# Side-chain changes in a minibinder against 3-aminobutyryl-CoA ammonia lyase

A tyrosine whose backbone lay open for strand pairing distinguished the site on the target, bacterial 3-aminobutyryl-CoA ammonia lyase. Around it lay small hydrophobic patches, a polar loop and several lysines.

Target sequence: MVRESVLRYRMNKGHYAGGVVQPNIHLDIYGDVGTELCVLQDGDESLFASYENVEFLAPVYEGDYIEARGRIVKVGNSSRRCEFETYKVATPARRNGKPDAAESDVDVLDPPVLVARAVGTLVVKKPLQRGVQPSGVVKNRWD

Starting 65-residue binder: SDVYLLYEDGKRKVYDDDTEKLVFSVDNNDKNAIWMLKVKDGYAYLYRIDGKTKTLIAKAPYKAH

Predicted starting complex, target first:
């Protein structure tokens, strides 16, 4: 079973007042995370299925850096049940209690802040299942 | 035993993952909607999520294996 997929993004554009990013961005990203999980598990991008649970726990703003993680928790005949989480891993210093910081200053958050999670199911039909693929995701390509 | 949702032939179709048989289908081609699928008390339920609103679109008997 494939362990996980991790994607990282900078939120380059807010959608609402105060630079708030629309919460649906998490689900767009989980589509990509889940697709990568199915590529690694089956060699196919899958078709999107559905969610069992979706929670938006805290807002994300323009300029935030996020990390989305997913893992397959159950391998059915054609279904792949996945758990997804989004963490805020860095945020502009001016939004982190430092109003006098330079505009370009960014604080790395340790621990990162959980801001969303979901449980969803992706589908790879049996004729498209090609077995577990070589990992295309590596922690560090310079080691 | 799970169910899964596919968009096929202009319809949203719910399948039994164990038997691969159709449980039910609905005429709904909204590609941008968020869909929630739950199994509870011997039924499979398909909801559409629209902002803060969860709308039941269909349900049918479903026996887990």
């Amino acid at each position: 079973m494939v362990r996980e997929s991790v994607l990282r993004y900078r939120m380059n554009k807010g959608h609402y007042a105060g630079g708030v990013v629309q919460p649906n961005i998490h689900l767009d990203i989980y589509g990509d995370v889940g697709t990568e999980l199915c590529v690694l598990q089956d060699g196919d991008e899958s078709l999107f299925a559905s969610y069992e649970n979706v929670e938006f726990l805290a807002p994300v703003y323009e300029g935030d850096y996020i990390e989305a993680r997913g893992r397959i928790v159950k391998v059915g005949n054609s279904s792949r049940r996945c758990e997804f989480e989004t963490y805020k891993v860095a945020t502009p210093a001016r939004r982190n209690g430092k109003p006098d910081a330079a505009e370009s200053d960014v604080d790395v958050l340790d621990p990162p802040v959980l801001v969303a999670r979901a449980v969803g199911t992706l589908v790879v039909k049996k004729p498209l299942q090609r077995g577990v693929q070589p990992s295309g995701v590596v922690k560090n390509r310079w080691d | 035993s799970d169910v899964y949702l596919l968009y096929e032939d202009g319809k949203r179709k719910v399948y039994d993952d164990d038997t691969e048989k159709l449980v039910f289908s609905v005429d709904n081609n909204d590609k941008n909607a968020i869909w929630m699928l739950k199994v509870k008390d011997g039924y499979a339920y398909l909801y559409r999520i629209d902002g803060k609103t969860k709308t039941l679109i269909a349900k049918a008997p479903y026996k887990a294996h």

Initially, binder Trp35 and Leu37, in the fourth strand, formed backbone hydrogen bonds with that tyrosine, Tyr51. The binder's first strand lay against target Ala49 and Val123, and its Asp17 engaged the loop around target Asn77. All structures were computed rather than measured, as was every verdict on whether a change improved, impaired or maintained binding. Each trial changed binder residues in the running best.

## Trial 1: Tyr4→Ile and Lys38→Asn

Tyr4→Ile with Lys38→Asn ranked higher than the start and became the running best. Ile4 kept the tyrosine's packing against target Ser79 and Val123, though not Ser78. Whereas Lys38 had only grazed target Glu52, Asn38 hydrogen-bonded to its backbone. A short amide suits an exposed peptide group, and isoleucine suits a valine surface, so either change could have contributed.

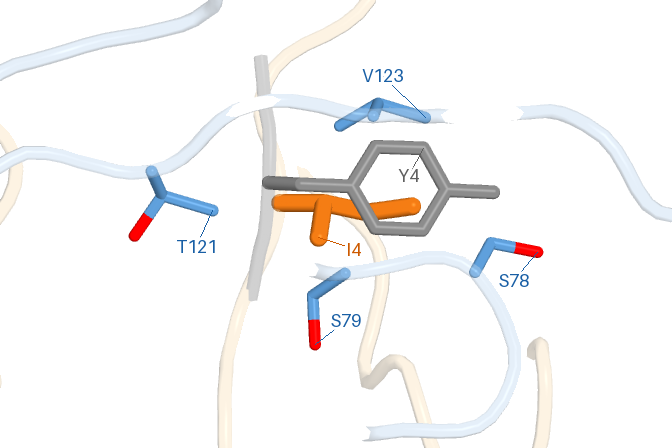
Tyr4→Ile beside target Ser79 and Val123, with the old side chain gray, the new one orange and target residues blue. Here and below, any dashes link polar atoms that lie close in one sampled model; the text goes by what most predictions agree on, which may be fewer bonds.

## Trial 2: Ile4→Val, Leu5→Asp and Met36→His

Ile4→Val, Leu5→Asp and Met36→His were together predicted to be severely damaging, and no reliable pose emerged. Ile4 had rested on target Ser79 and Val123, Leu5 on Ala49, and Met36 along Tyr51 to Asn53. Shortening one hydrophobic side chain and making the others polar may have removed too much packing.

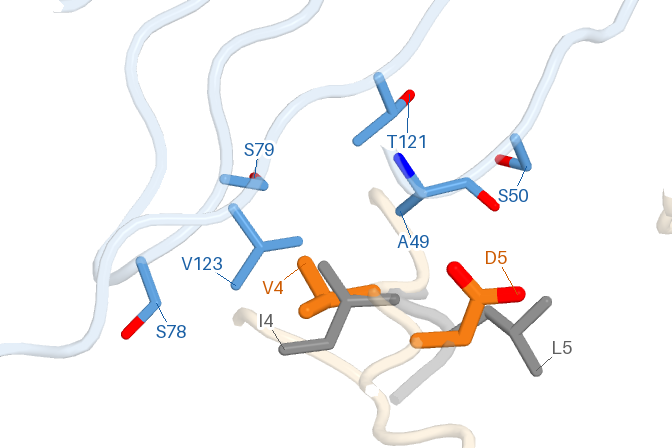
Ile4→Val and Leu5→Asp near target Ala49, Ser79 and Val123.

## Trial 3: Leu6→Ala, Glu8→Asp and Leu37→Gln

With Leu6→Ala, Glu8→Asp and Leu37→Gln, the design ranked far lower and could not be placed with confidence. Leu6 had covered target Val123 and Lys125, Glu8 had formed a salt bridge with that lysine, and Leu37 had paired with target Tyr51. The shorter residues may have failed to reach their partners, while glutamine brought polarity beside the paired strands.

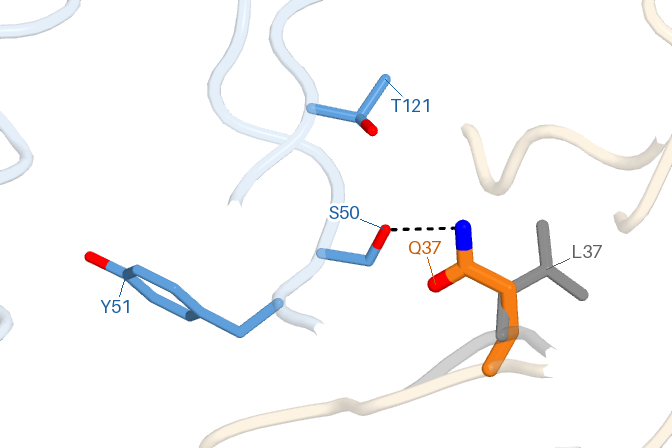
Leu37→Gln beside target Ser50, Tyr51 and Thr121.

## Trial 4: Val3→Ile and Leu5→Ser

Val3→Ile and Leu5→Ser were predicted to be tolerated, ranking about level with the running best, which stayed in place. Position 3 had no lasting target contact in either form. Ser5 only brushed target Ala49 and Ser50, where leucine had packed against Ala49, suggesting that this leucine's packing was dispensable.

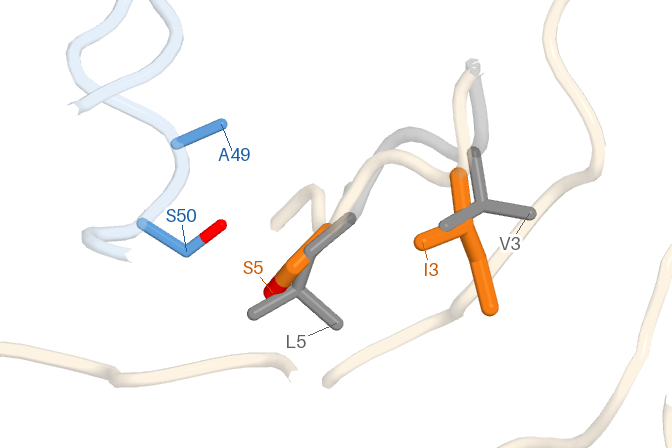
Leu5→Ser and Val3→Ile, shown with target Ala49 and Ser50.

## Trial 5: Leu5→Ser, Tyr7→Asp and Ala64→Glu

The modelled interaction got stronger with Leu5→Ser, Tyr7→Asp and Ala64→Glu, and all were carried forward. This time Ser5 hydrogen-bonded to the backbone of target Ala49, as did binder Arg12, although the salt bridge from Glu8 to target Lys125 lapsed. Positions 7 and 64 made no persistent contact before or after. A small hydroxyl suits exposed backbone, but the same serine had brought no gain in the previous trial, so the accompanying changes probably mattered.

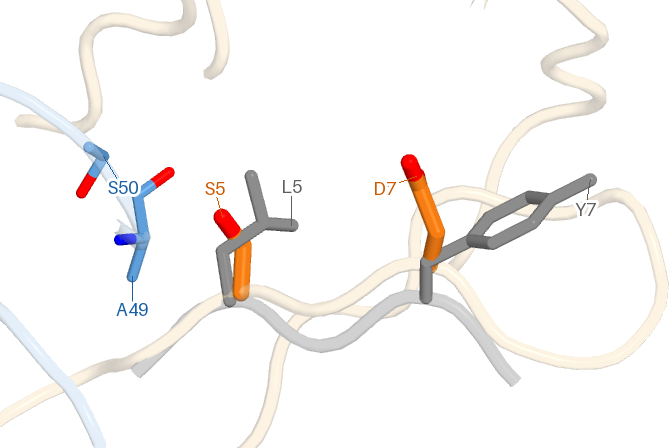
Leu5→Ser and Tyr7→Asp, shown with target Ala49 and Ser50.

## Trial 6: Val3→Ile and Arg12→Ile

Val3→Ile with Arg12→Ile was predicted to be advantageous and gave the next running best. Neither isoleucine engaged the target consistently, and the arginine's bond to target Ala49 was lost. Elsewhere, binder Glu8 regained target Lys125, and binder Asp50 and Gly51 formed hydrogen bonds with target Asn24. Because isoleucine favors strand conformations, the benefit may have come through the binder's own sheet.

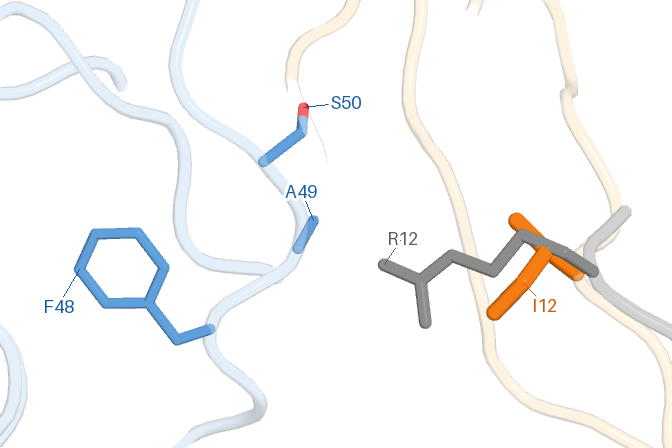
Arg12→Ile near target Phe48, Ala49 and Ser50.

## Trial 7: Trp35→Tyr and Lys52→Asp

Trp35→Tyr and Lys52→Asp made the modelled interaction much weaker. Tyr35 preserved the backbone pairing with target Tyr51 but lost the larger ring's packing on Ser50. Asp52 lost the contact that lysine had made with target Phe56, and the bonds to target Asn24 also disappeared. Lysine's long methylene chain can lie against an aromatic ring, which a short carboxylate probably could not imitate.

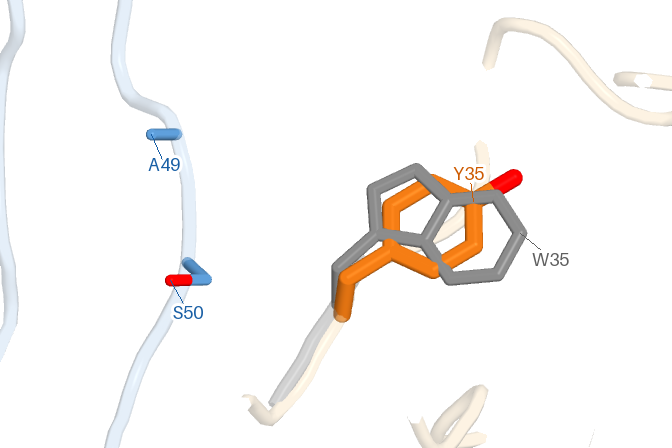
Trp35→Tyr beside target Ala49 and Ser50.

## Trial 8: Glu20→Thr and Lys52→Met

The variant carrying Glu20→Thr and Lys52→Met ranked far lower, with its placement uncertain. Glu20 had formed a salt bridge with target Lys126, which neutral threonine could not reproduce. Methionine might in principle have replaced lysine against target Phe56, but its effect could not be separated.

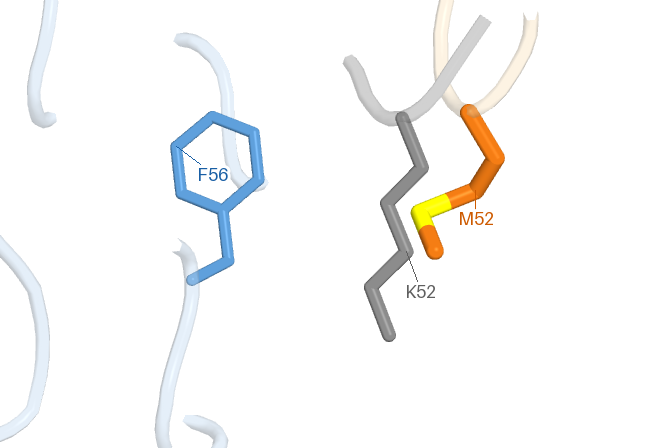
Lys52→Met beside target Phe56, with the variant laid onto the earlier design's pose.

## Trial 9: Leu37→Tyr and Gly51→Ala

Combining Leu37→Tyr with Gly51→Ala was predicted to be highly damaging and yielded no dependable complex. Both original residues had bonded through their backbones, Leu37 to target Tyr51 and Gly51 to target Asn24. Side chains can disturb such bonds indirectly: tyrosine may have crowded the strand junction, or alanine restricted the binder loop.

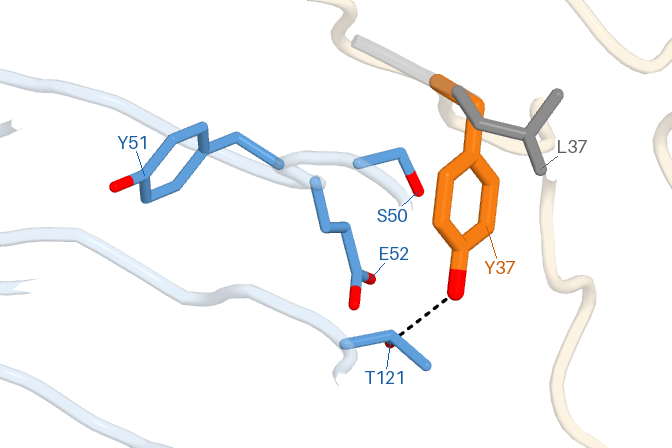
Leu37→Tyr near target Ser50, Tyr51, Glu52 and Thr121.

## Trial 10: Asp17→Gln and Leu37→Asp

Asp17→Gln with Leu37→Asp ranked far below the running best and left the pose unresolved. Asp17 had hydrogen-bonded to the backbone of target Asn77, Ser78 and Ser79 and to the serine hydroxyls. A compact carboxylate suits such a cluster of donors, and the longer, neutral glutamine probably fitted less well. Asp37 may also have placed an unpaired charge beside target Tyr51.

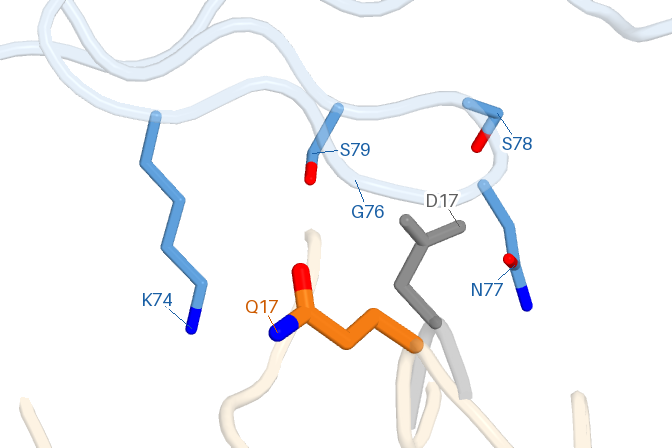
Asp17→Gln near target Asn77, Ser78 and Ser79, superimposed on the earlier design's pose.

## Trial 11: Met36→Ala and Asn38→Ser

After Met36→Ala and Asn38→Ser, the modelled interaction got far weaker. Methionine had stretched along target Tyr51 to Val54, whereas alanine merely skimmed Ser50 and Tyr51. Ser38 did not maintain the bond to the backbone of target Glu52. Both replacements appeared too short to follow the target strand.

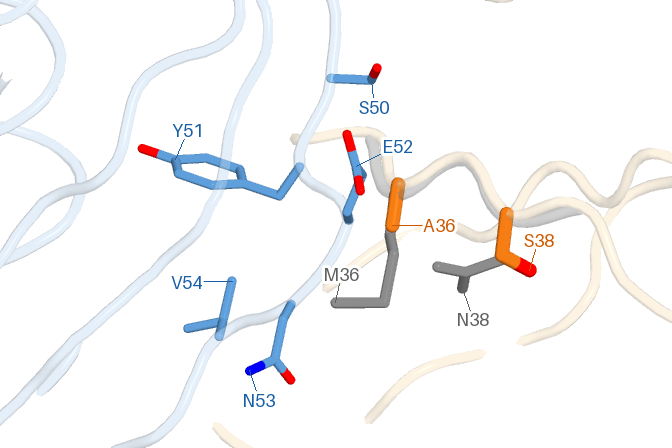
Met36→Ala and Asn38→Ser along target Ser50 to Val54.

## Trial 12: Leu6→Phe and Glu8→Ala

Leu6→Phe and Glu8→Ala were predicted to be strongly damaging. Phe6 still touched target Lys125 but lost leucine's contact with Val123, and Ala8 gave up the salt bridge to that lysine. Hydrogen bonds to target Asn24 and the Ser78 side chain also vanished, suggesting a wider shift in how the binder sat.

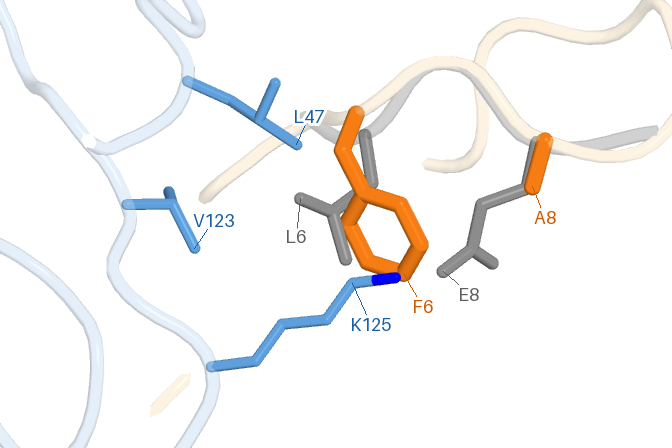
Leu6→Phe and Glu8→Ala near target Leu47, Val123 and Lys125.

## Trial 13: Asp17→Tyr, Glu20→Asp and Met36→Phe

Together, Asp17→Tyr, Glu20→Asp and Met36→Phe ranked far lower, without a credible bound arrangement. The original residues had engaged the target's Asn77 loop, Lys126 and Tyr51 strand, respectively. A bulky phenol was unlikely to reproduce aspartate's hydrogen bonds, and rigid phenylalanine may have followed the strand less readily than methionine.

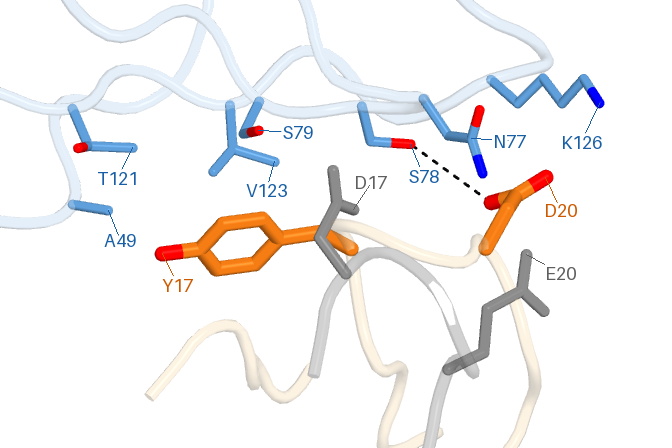
Asp17→Tyr and Glu20→Asp with target Asn77, Ser78, Ser79 and Lys126.

## Trial 14: Lys13→Arg and Glu20→Asp

Lys13→Arg and Glu20→Asp left the modelled interaction essentially unchanged and were not retained. Position 13 remained without a stable target partner. The shorter Asp20 scarcely reached target Lys126, and binder Asp2 lost its salt bridge with target Lys74. These charge pairs therefore seemed secondary, and the preceding loss more likely arose at position 17 or 36.

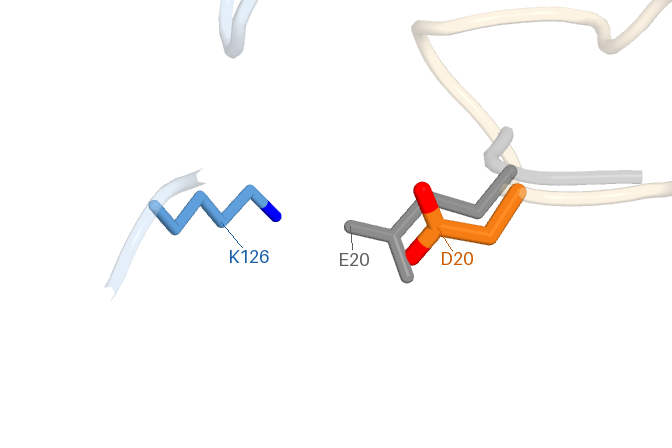
Glu20→Asp beside target Lys126.

## Trial 15: Asp17→Arg and Ile34→Val

The pair Asp17→Arg and Ile34→Val was predicted to be very damaging, and no trustworthy pose resulted. Arginine put a long cation where a small anion had accepted hydrogen bonds from the target loop. Valine trimmed a side chain that had packed against target Leu27 and Tyr51. The charge reversal seemed the likelier cause, though it was not tested alone.

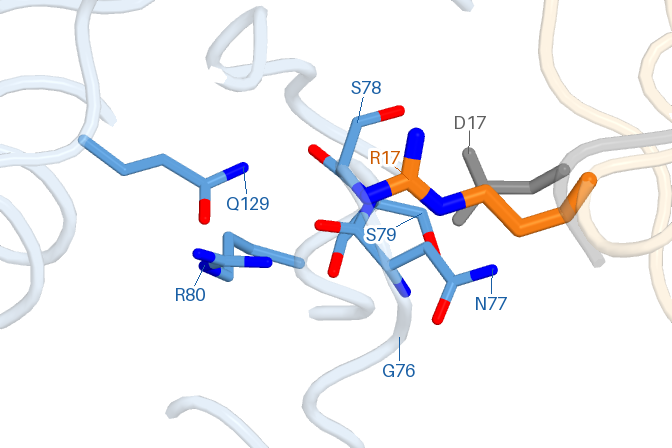
Asp17→Arg near target Gly76 to Arg80, overlaid on the earlier design's pose.

## Trial 16: Asn28→Thr and Ala44→Val

With Asn28→Thr and Ala44→Val, the design ranked higher and became the running best. Neither position held a target contact before or after. Binder Leu37 gained packing on target Ser50, while binder Asp17 gained packing on target Ser79 and lost its bond to the Ser78 side chain. These small shifts did not clearly explain the gain, though valine may have steadied the binder's fifth strand.

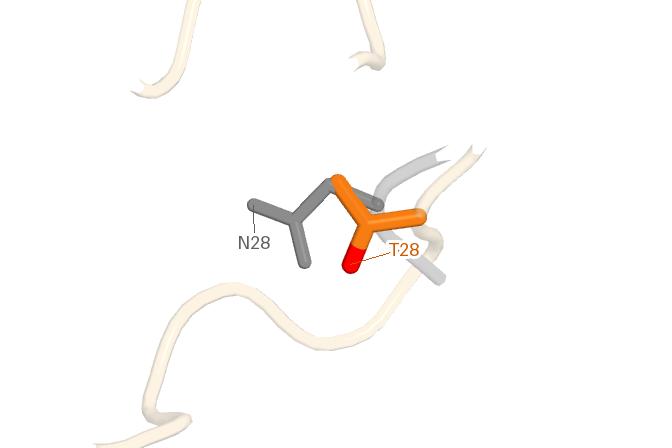
Asn28→Thr, with no target residue near enough to be drawn.

## Trial 17: Met36→Leu and Asp50→Tyr

A much weaker modelled interaction followed Met36→Leu and Asp50→Tyr. Leucine retained target Tyr51 and Glu52 but fell short of Asn53 and Val54, suggesting that reach mattered as well as hydrophobicity. Tyr50 lost aspartate's hydrogen bond to target Asn24, and nearby binder Lys52 left target Phe56.

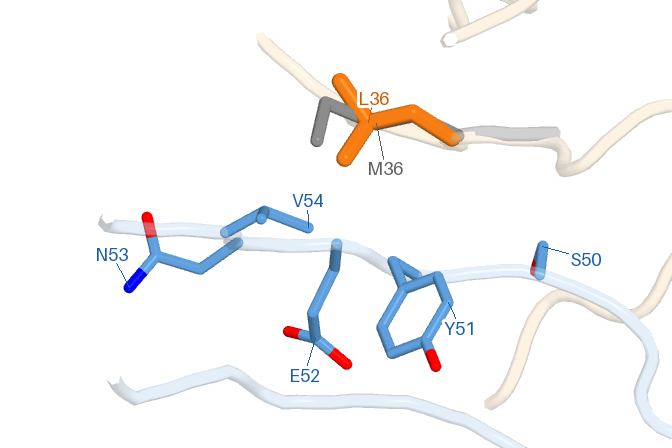
Met36→Leu along target Ser50 to Val54.

## Trial 18: Asp18→Ser, Leu37→Val and Asp50→Gly

Asp18→Ser, Leu37→Val and Asp50→Gly ranked far lower as a set. Val37 kept both the pairing with target Tyr51 and the packing on Ser50. In contrast, Ser18 lost the backbone bond to target Asn77, and Gly50 the bond to target Asn24. The contacts thus pointed more toward the lost aspartates than toward valine.

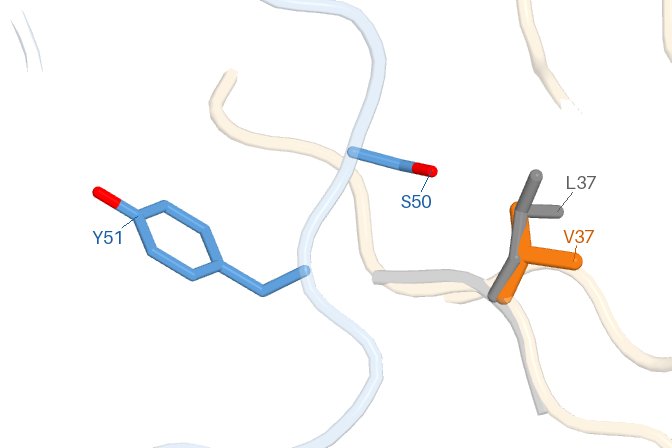
Leu37→Val beside target Ser50 and Tyr51.

## Trial 19: Trp35→Tyr, Met36→Ala and Asp50→Ser

Trp35→Tyr, Met36→Ala and Asp50→Ser were predicted to be severely damaging, and the binder could not be reliably positioned. Trp35 and Met36 had covered target Ser50 to Val54, and Asp50 had bonded to target Asn24. Shrinking them together plausibly compounded the contact losses seen earlier at these positions.

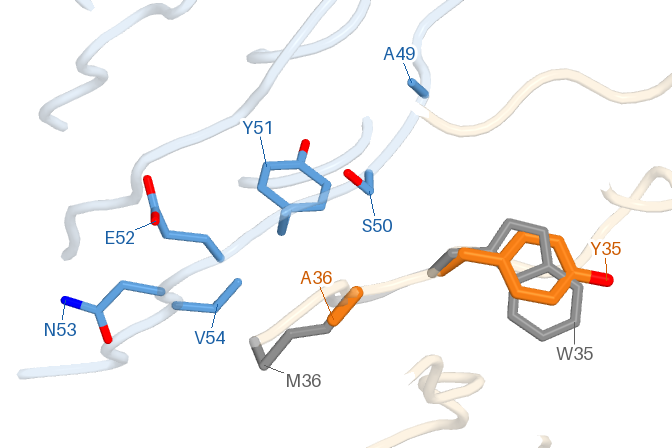
Met36→Ala and Trp35→Tyr along target Ala49 to Val54.

## The resulting design

The best design overall came from trial 16 and ranked far higher than the start, with a confidently predicted interface. It carried Val3→Ile, Tyr4→Ile, Leu5→Ser, Tyr7→Asp, Arg12→Ile, Asn28→Thr, Lys38→Asn, Ala44→Val and Ala64→Glu.

Final sequence: SDIISLDEDGKIKVYDDDTEKLVFSVDTNDKNAIWMLNVKDGYVYLYRIDGKTKTLIAKAPYKEH

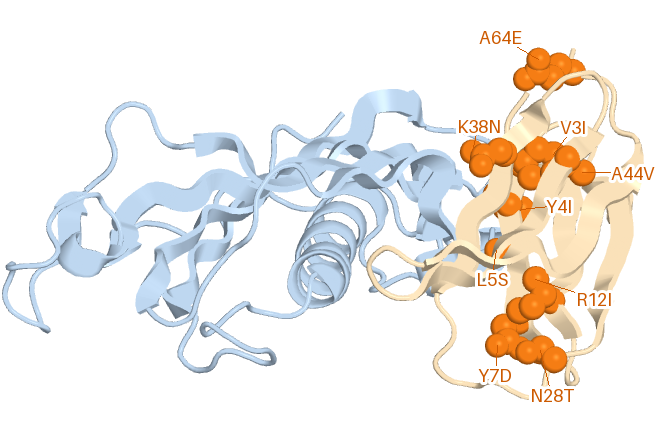
The whole final complex, with the target pale blue, the binder pale orange and side chains that differ from the start as orange spheres.

## What the target wanted from a binder

Because changes always came in groups, preferences at single positions remained inferences. The predictions favored a binder strand paired with target Tyr51 and carrying substantial nonpolar side chains: Ile34 against target Leu27, Trp35 and Leu37 against Ser50, and a long, flexible Met36 reaching Val54. Binder Asn38 extended this stretch with a hydrogen bond to the target backbone.

They also favored compact polar anchors, namely binder Asp17 and Asp18 at the target's Asn77 loop, and binder Asp50 and Gly51 at target Asn24, with Lys52 lying on target Phe56. In the binder's first strand, the preferred arrangement placed aliphatic Ile4 and Leu6 over target Val123, a small Ser5 beside target Ala49, and Glu8 opposite target Lys125. The salt bridges to target Lys74 and Lys126 appeared more negotiable, and β-branched residues outside the contact surface accompanied some of the gains.

The predictions disfavored designs that enlarged Asp17 and removed its negative charge, replaced Met36 with a shorter or ring-bearing residue, shrank Trp35, replaced Asp50, or put a polar or aromatic side chain at position 37.